User: How can an antibody hold a site made mostly of small polar side chains, charges and exposed backbone, with only scattered hydrophobic groups? The target is a GSKIP domain-containing protein from Polyporaceae, possibly just one domain of it.

Target: MSSPAYQQSEPSSFTREELERALIENSYGISSFELMSSSPLKATARVVLLEGEPIIISLTSRGPSEPPVDPDLDSETVFETLEQLLQTVSPQYESAKRNALLAKLEALASDST

Starting Fv: VH: QVQLQESGPGLVAPSQSLSITCTVSGFSLILNEVNWVRQPPGKGLEWLGMISISDISKYNSALKSRLSISKDNSKSQVFLKMNSLHTDDTARYYCARSRAGPMDYWGQGTTVTVSS VL: DIVLTQSPASLSASVGETVTITCRASGNISDELAWYQQKQGKSPQLLVYYMDKLADGVPSRFSGSGSGTQYSLKINSLQPDDFGSYYCQHYYKYPYTFGGGTKLEIK

A model of the two together, with the target as the first chain:
């Protein structure tokens, strides 16, 4: 086991910053998030879905993933984007995305008139 | 320093509406949820609802038809409205921050008495 | 909605004793459970989250345990400052709910 203590010192890393940026960009589609411990190769966050369920999301060079719910499963699904992960695990995500897009389009229309 | 402070009417007549404001400081409503919880005198805690970082509100199932939660991110304020008050709505009302789960910071609460 | 049933509703104990409070959920909550302490006349304060994680500044004589639908809060070596009310609360899915509470009194 690697030395867990230095991983808890919250080093600034590209992977952590990338995960945080992606969560902020998707904030319309989640209830909240909190970054957790990270390493240079893996960032992790606790995310509360719009359904109220908290999940763990990890990001590596392979992409975002969620740990298996059942340990008897032998694989972890890795998504190309955080948006794809959220679409898969959160039934309310697509409606929230649509409403955020509509609000943005309405704001642009008000400015132009 | 994280702080939440509730401001409410104190005394309200039955059948009227309750409005309480939670003013927050030391954190952003863009990144944090705010929950509303009440406690009738001598009784336990009851979750009323919350507002998400994306302005989506969720409510206690039994009270949903009477509750409305909204916020103003630029003023750092969260609003609770409850319609059609009953004397059973007499309680201390709290707002509390949550970030990815539990409520880690609470206001002092404000007491609302529903009486004629 | 998930119902949380706390027991006992009331408990008397002496300083130095060890007590255990239980919380049973009506359905699986995947350890998404918190414990709060409320001293007389004060706001609730978070003690434990995710079943067994202590909030910042909480003494190690508090501990949480459980899984599935059965959870416990244990307080070792009770101190005078520990007397008050304790609540469990799940955050597994909306709506969130609290247990009915446990009042811990000095014997």
């Amino acid at each position: 086991m690697s030395s867990p203590a230095y991983q808890q010192s919250e080093p600034s890393s590209f992977t952590r910053e990338e995960l945080e940026r992606a969560l902020i960009e998707n904030s319309y589609g989640i209830s909240s998030f909190e970054l957790m411990s990270s390493s240079p190769l893996k960032a992790t966050a606790r995310v509360v879905l719009l359904e109220g369920e908290p999940i763990i999301i990890s990001l590596t060079s392979r992409g975002p993933s969620e740990p298996p719910v059942d340990p008897d499963l032998d694989s972890e699904t890795v998504f190309e984007t955080l948006e794809q992960l959220l679409q898969t695990v959160s039934p309310q995500y697509e409606s929230a995305k649509r409403n955020a897009l509509l609000a943005k389009l309405e704001a642009l229309a008000s400015d132009s008139t | 320093q994280v702080q939440l402070q509730e401001s409410g009417p104190g005394l309200v007549a039955p059948s009227q509406s309750l409005s309480i404001t939670c003013t927050v400081s030391g954190f952003s409503l863009i990144l944090n949820e705010v929950n509303w919880v009440r406690q009738p005198p001598g009784k336990g805690l009851e979750w009323l609802g919350m507002i998400s970082i994306s302005d989506i509100s969720k409510y206690n199932s039994a009270l949903k038809s009477r509750l409305s939660i909204s916020k103003d991110n630029s003023k750092s304020q969260v609003f609770l409205k409850m319609n059609s008050l009953h004397t059973d709505d007499t309680a201390r009302y709290y707002c509390a921050r949550s970030r990815a789960g539990p409520m880690d910071y609470w206001g002092q609460g404000t007491t609302v008495t529903v009486s004629s | 909605d998930i119902v949380l049933t706390q027991s006992p509703a009331s408990l008397s104990a002496s300083v130095g004793e060890t007590v255990t409070i239980t919380c049973r959920a009506s359905g699986n909550i995947s350890d998404e459970l918190a414990w709060y302490q409320q001293k007389q006349g004060k706001s609730p304060q978070l003690l434990v989250y995710y079943m067994d994680k202590l909030a910042d500044g909480v003494p190690s004589r508090f501990s949480g345990s459980g899984s599935g639908t059965q959870y416990s809060l244990k307080i070792n070596s009770l101190q005078p400052d520990d007397f008050g009310s304790y609540y469990c609360q799940h955050y597994y899915k909306y709506p969130y709910t609290f247990g009915g509470g446990t009042k811990l009194e000095i014997k």

Expert: All structures and outcomes here are computed, and none comes from an assay. Numbering is sequential along each chain, and binder residues carry VH or VL.

At the start, the VH loops lie along the target's Ser31–Glu34 strand, with VH Ile53 pairing backbone to backbone with Ser31. The third VL loop meets the target's Leu50–Pro54 stretch, and VL Glu32 forms a salt bridge with target Arg46.

User: What does VH S54N/G101S do?

Expert: It comes out far behind the starting design in the prediction. VH Ser54 hydrogen-bonds to the backbone of target Tyr28 and Ile30, while VH Gly101 just grazes Val48. The mutant cannot be placed reliably. Both side chains grow, so crowding is plausible at either position.

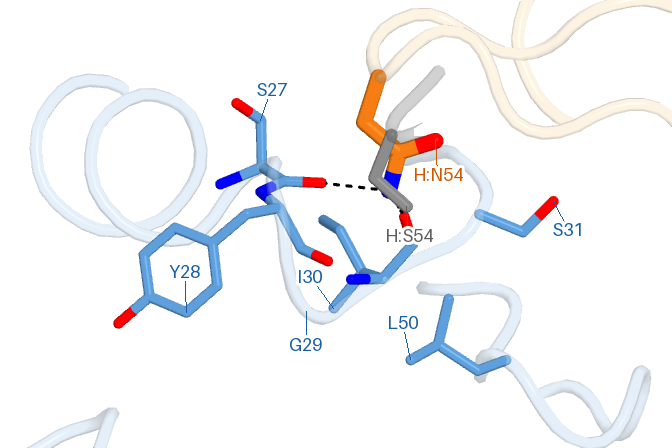
VH S54N near target Tyr28 and Ile30, with the old side chain gray, the new one orange and target residues blue. Only one of the repeated predictions is pictured each time, with dashes for its possible hydrogen bonds; the description keeps to bonds found in a majority of the models.

User: And VH S54G/R99Q?

Expert: This is predicted to bind better and becomes the working design. VH Gly54 gives up the serine's hydrogen bonds and only brushes target Ser27 and Tyr28. VH Gln99 keeps the arginine's contact with Glu34 and adds a hydrogen bond to the Phe33 backbone. VH Ile53 now reaches Phe33, and VH Ala100 reaches Glu34. The pair may let the loops settle closer to the strand.

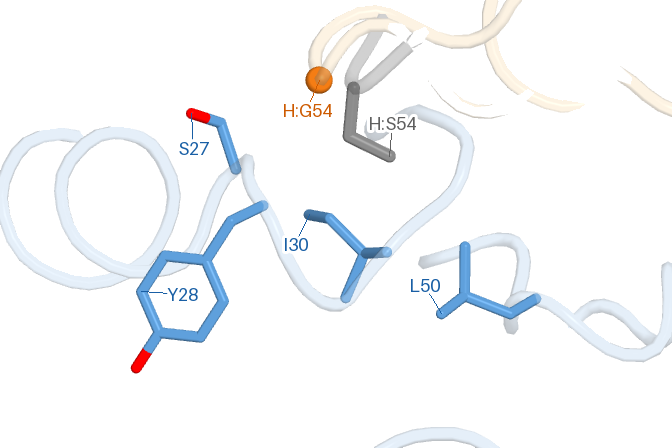
VH S54G beside target Ser27, Tyr28 and Ile30.

User: How does VH L31K with VL Y94H compare?

Expert: It is far inferior by the score, and its position on the target is uncertain. VH Leu31 rests against target Ile24 and Phe33, an unpromising place for a charge. VL Tyr94 lies along Leu50, Glu51 and Gly52, hydrogen-bonds to Ser31 and pairs with the Glu51 backbone. The shorter histidine may not span these partners.

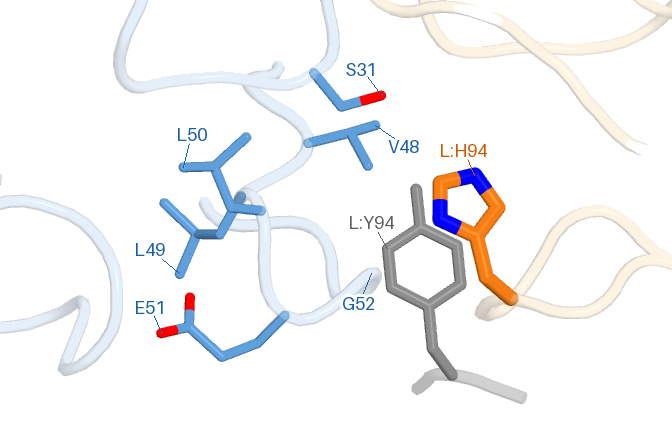
VL Y94H near target Ser31 and Leu50–Gly52.

User: What about VH I56M with VL Y94S?

Expert: Predicted binding is much worse, with no dependable arrangement of the complex. VH Ile56 and VL Tyr94 both touch target Leu50 in the working design. Methionine stays hydrophobic but is more flexible, and serine keeps a hydroxyl without the ring that positions it. The cover over Leu50 probably suffers.

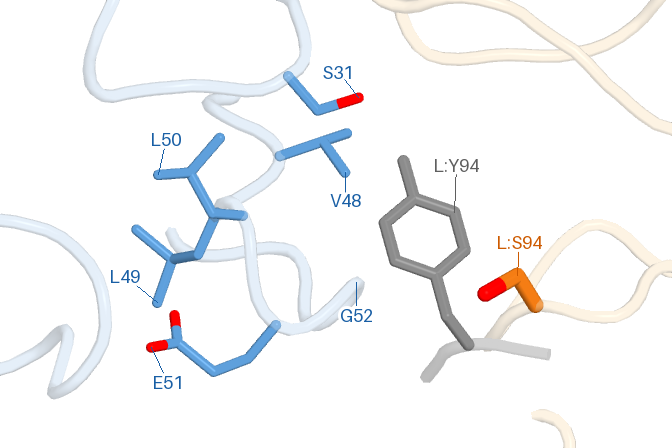
VL Y94S with target Ser31, Leu50 and Glu51.

User: And VL Y92Q/K93Y?

Expert: The mutant falls far behind in the prediction. Old and new residues alike only skim the target's Glu51–Pro54 stretch. Yet VH Gln99 loses its bond to the Phe33 backbone, and VH Ala100 loses its Ser32 bond and Phe33 contact. Removing a lysine near two glutamates could hurt, but the local contacts do not explain the size of the drop.

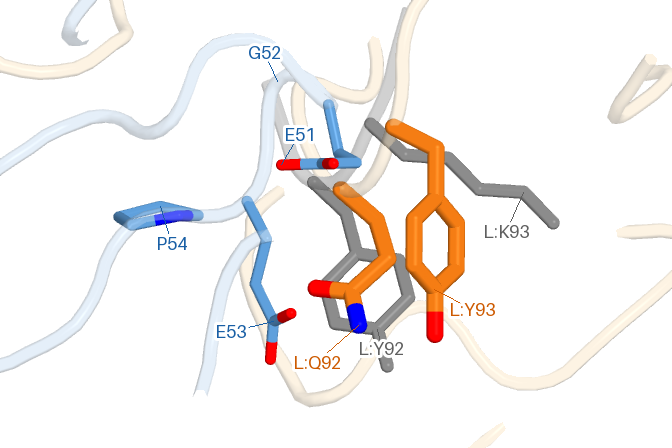
VL Y92Q/K93Y alongside target Glu51–Pro54.

User: Where does VH I53T with VL Y94I land?

Expert: Far below the working design by the score, and without a trustworthy placement. VH Ile53 nestles against target Ser27 and Ile30 through Phe33. Threonine is also branched, but smaller and more polar. Isoleucine at VL 94 cannot supply the side-chain hydrogen bond to Ser31. Two broad contacts change together, so neither can be blamed alone.

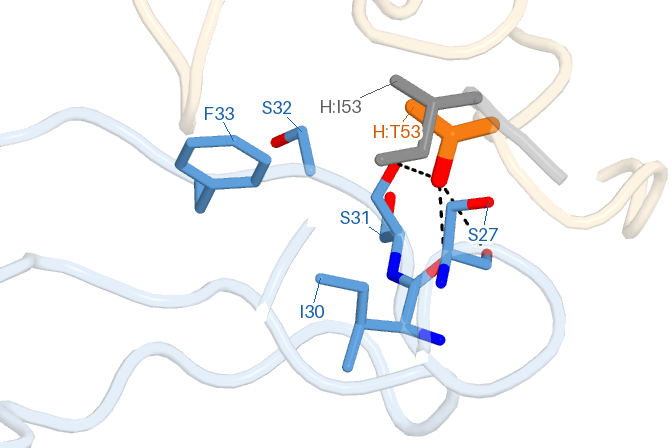
VH I53T against target Ser27 and Ile30–Phe33.

User: What happens with VH S52N/Q99R?

Expert: It is predicted to bind worse. VH Asn52 keeps the serine's contact with target Ser31 and adds a hydrogen bond. The restored VH Arg99 still bonds to the Phe33 backbone but loses glutamine's contact with Glu34. Neither the extra bond nor a positive charge near that glutamate secures a gain.

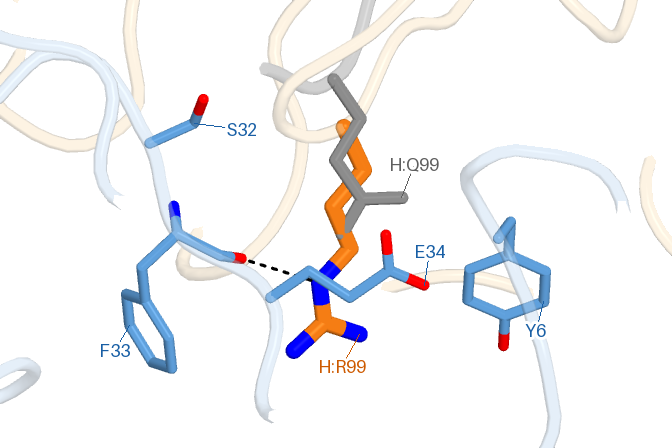
VH Q99R near target Ser32, Phe33 and Glu34.

User: How about VH I53V with VL Y96N?

Expert: This is much inferior by the score, and no binding arrangement emerges clearly. Valine trims a carbon from VH Ile53 where it meets the target strand. VL Tyr96 hydrogen-bonds to the backbone of target Gly52, which the much shorter asparagine may be unable to reach.

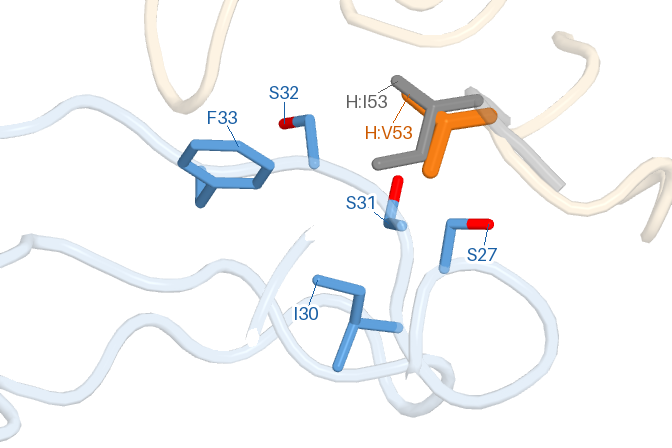
VH I53V beside target Ile30, Ser31 and Phe33.

User: And VH S52H/A100Q?

Expert: The prediction puts it far behind and leaves its placement unresolved. VH Ser52 sits against target Ser31. VH Ala100 touches Phe33, Glu34 and Arg46 while its backbone bonds to Ser32. Both are small residues close to the strand, so larger ones may hold the surfaces apart.

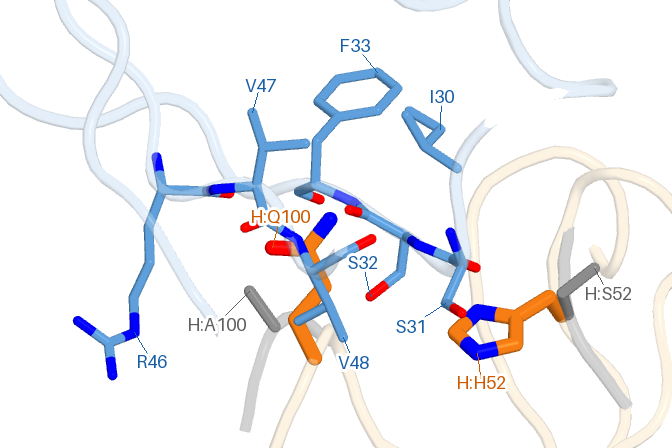
VH S52H/A100Q laid onto the earlier design's pose, near target Ser31–Phe33 and Arg46.

User: What does VH E33A/S52D give?

Expert: A mutant that is inferior by the score. VH Glu33 touches target Ser31 and Ser32 and hydrogen-bonds to the latter, whereas alanine hardly reaches Ser32. VH Asp52 retains the Ser31 contact. The backbone bond to Ser32 passes from VH Ala100 to VH Gln99, which loses its Phe33 bond, and VH Ile56 leaves Leu50. Lost bulk or the relocated charge could be responsible.

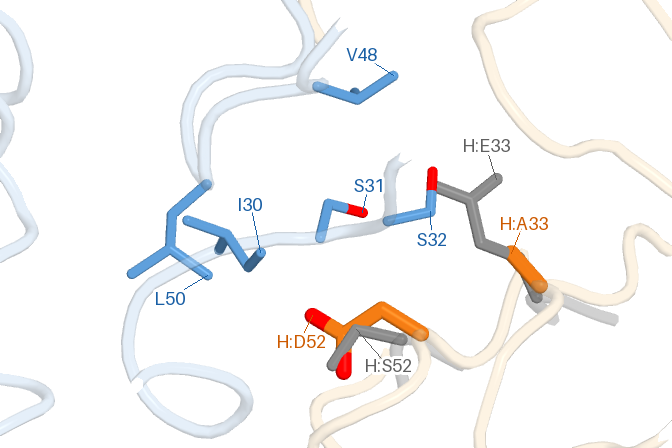
VH E33A/S52D facing target Ser31 and Ser32.

User: And VH E33I/S57A?

Expert: It comes out ahead in the prediction and is the new working design. VH Ile33 covers target Ser31 and Ser32 without the glutamate's hydrogen bond, perhaps sparing the cost of burying a charge. VH 57 has no lasting target contact before or after, though it may still contribute. Again VH Gln99 takes over the Ser32 bond and loses its Phe33 bond, so that switch alone does not decide the outcome. VH Ala100 also lets go of Phe33.

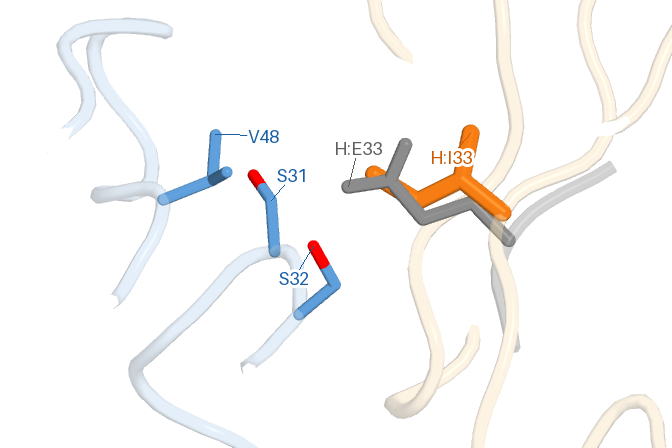
VH E33I near target Ser31, Ser32 and Val48.

User: How does VH I53S with VL Y96L fare?

Expert: It is predicted to bind far worse, and the complex is poorly defined. Serine strips away most of the hydrophobic surface that VH Ile53 presents to the strand. VL Tyr96 both touches and hydrogen-bonds to target Gly52, and leucine has no hydroxyl for that bond. Either loss could matter.

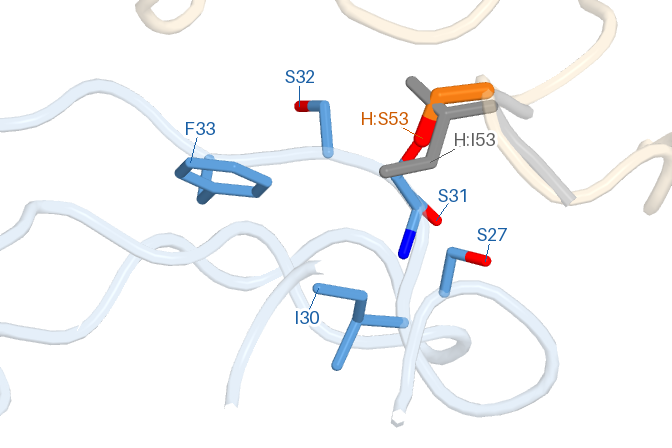
VH I53S laid onto the earlier design's pose, beside target Ser27 and Ile30–Phe33.

User: What about VL Y50R/Y91G?

Expert: The pair is superior by the score and is carried forward. VL Tyr50 has no persistent target contact, but VL Arg50 lies against target Arg46 despite their like charges. Arginines can stack, and VL Glu32 may offset the repulsion. VL Gly91 gives up the tyrosine's packing against Pro54, only grazing it and Gly52, while VH Ala100 regains Phe33. Removing the ring may allow a closer fit, but the two effects cannot be separated.

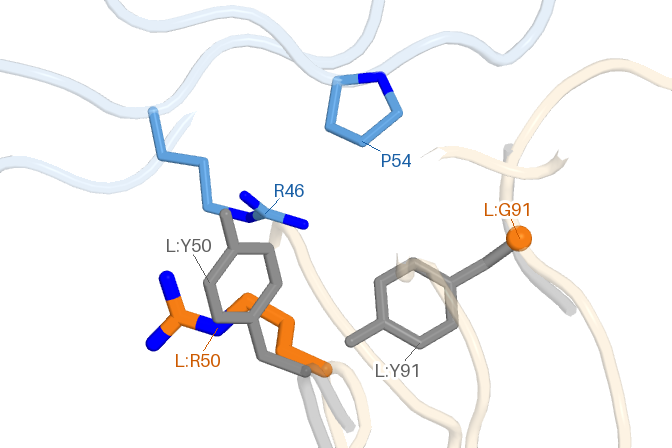
VL Y50R/Y91G with target Arg46 and Pro54.

User: And VH S52P/I53F?

Expert: This trails by a wide margin in the prediction. VH Pro52 still touches target Ser31, and VH Phe53 keeps the isoleucine's contacts and backbone pairing while also pressing on Ser31. However, VH Leu31 loses Phe33 and VH Ile56 loses Leu50. The larger ring or the rigid proline may displace these neighbors.

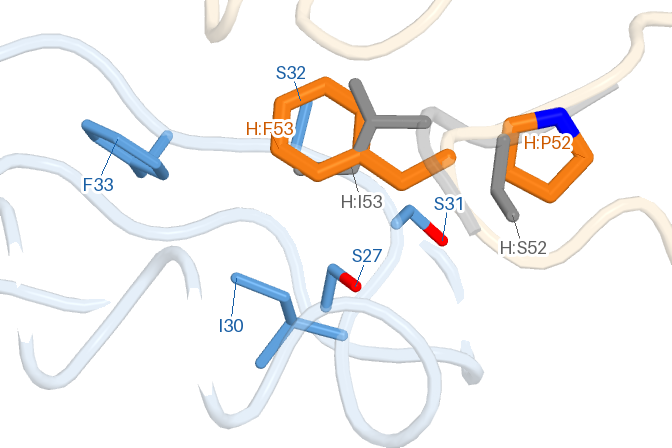
VH S52P/I53F along target Ser27 and Ile30–Phe33.

User: What does VH M103F with VL M51A do?

Expert: It is about level by the score, so the working design stays. Neither position holds a steady target contact before or after, which probably explains why the changes make little difference.

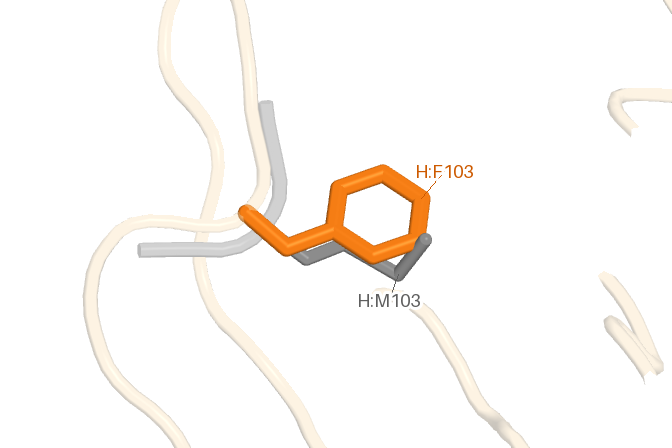
VH M103F, with no target residue close enough to draw.

User: And VH L31I/A100Y?

Expert: Predicted binding is worse. VH Ile31 touches target Phe33 as leucine does. VH Tyr100 keeps Glu34 and Arg46 but loses the alanine's Phe33 contact and backbone bond to Arg46. VH Ile33 also parts from Ser31 and Ser32, suggesting that the ring wedges the interface open.

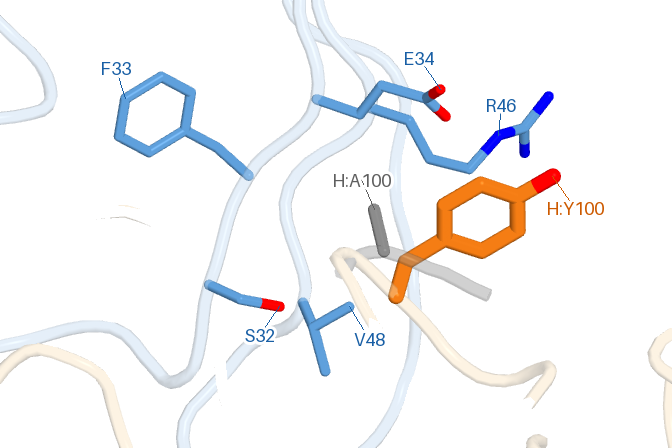
VH A100Y near target Phe33, Glu34 and Arg46.

User: Which design is best overall, and what does this target want?

Expert: The best carries VH E33I/S54G/S57A/R99Q and VL Y50R/Y91G. It is predicted to bind far better than the start, with a confidently modelled interface.

Final Fv: VH: QVQLQESGPGLVAPSQSLSITCTVSGFSLILNIVNWVRQPPGKGLEWLGMISIGDIAKYNSALKSRLSISKDNSKSQVFLKMNSLHTDDTARYYCARSQAGPMDYWGQGTTVTVSS VL: DIVLTQSPASLSASVGETVTITCRASGNISDELAWYQQKQGKSPQLLVYRMDKLADGVPSRFSGSGSGTQYSLKINSLQPDDFGSYYCQHGYKYPYTFGGGTKLEIK

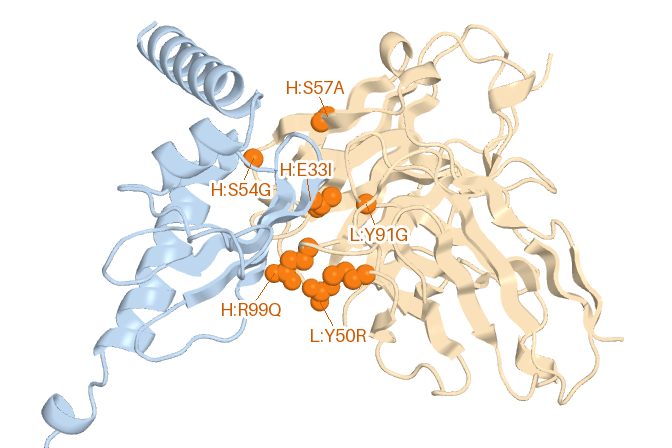
The final complex, with the target pale blue, the binder pale orange and side chains that differ from the start as orange spheres.

Since every mutant changes two residues, single-position preferences are inferences. Along the target's Ser31–Glu34 strand, the predictions favor a close, uncharged fit. That means isoleucine at VH 33 and 53, small residues at VH 52, 54 and 100, and glutamine at VH 99, with backbone bonds to Ser31 and Ser32. VH Leu31 and VH Ile56 supply hydrophobic cover for target Phe33 and Leu50, and VH Lys58 bonds to Gln92.

At the target's Leu50–Gly52 turn, they favor tyrosines at VL 94 and 96, whose rings pack and whose hydroxyls can hydrogen-bond. VL Tyr92 pairs with the Glu53 backbone and is best kept along with VL Lys93. Around target Arg46 and Pro54, they favor the VL Glu32 salt bridge together with VL Arg50 and VL Gly91.

The predictions argue against replacing VH Ile53, VL Tyr94 or VL Tyr96, enlarging VH Ser52 or VH Ala100, and adding a hydrogen bond at the expense of the surrounding fit.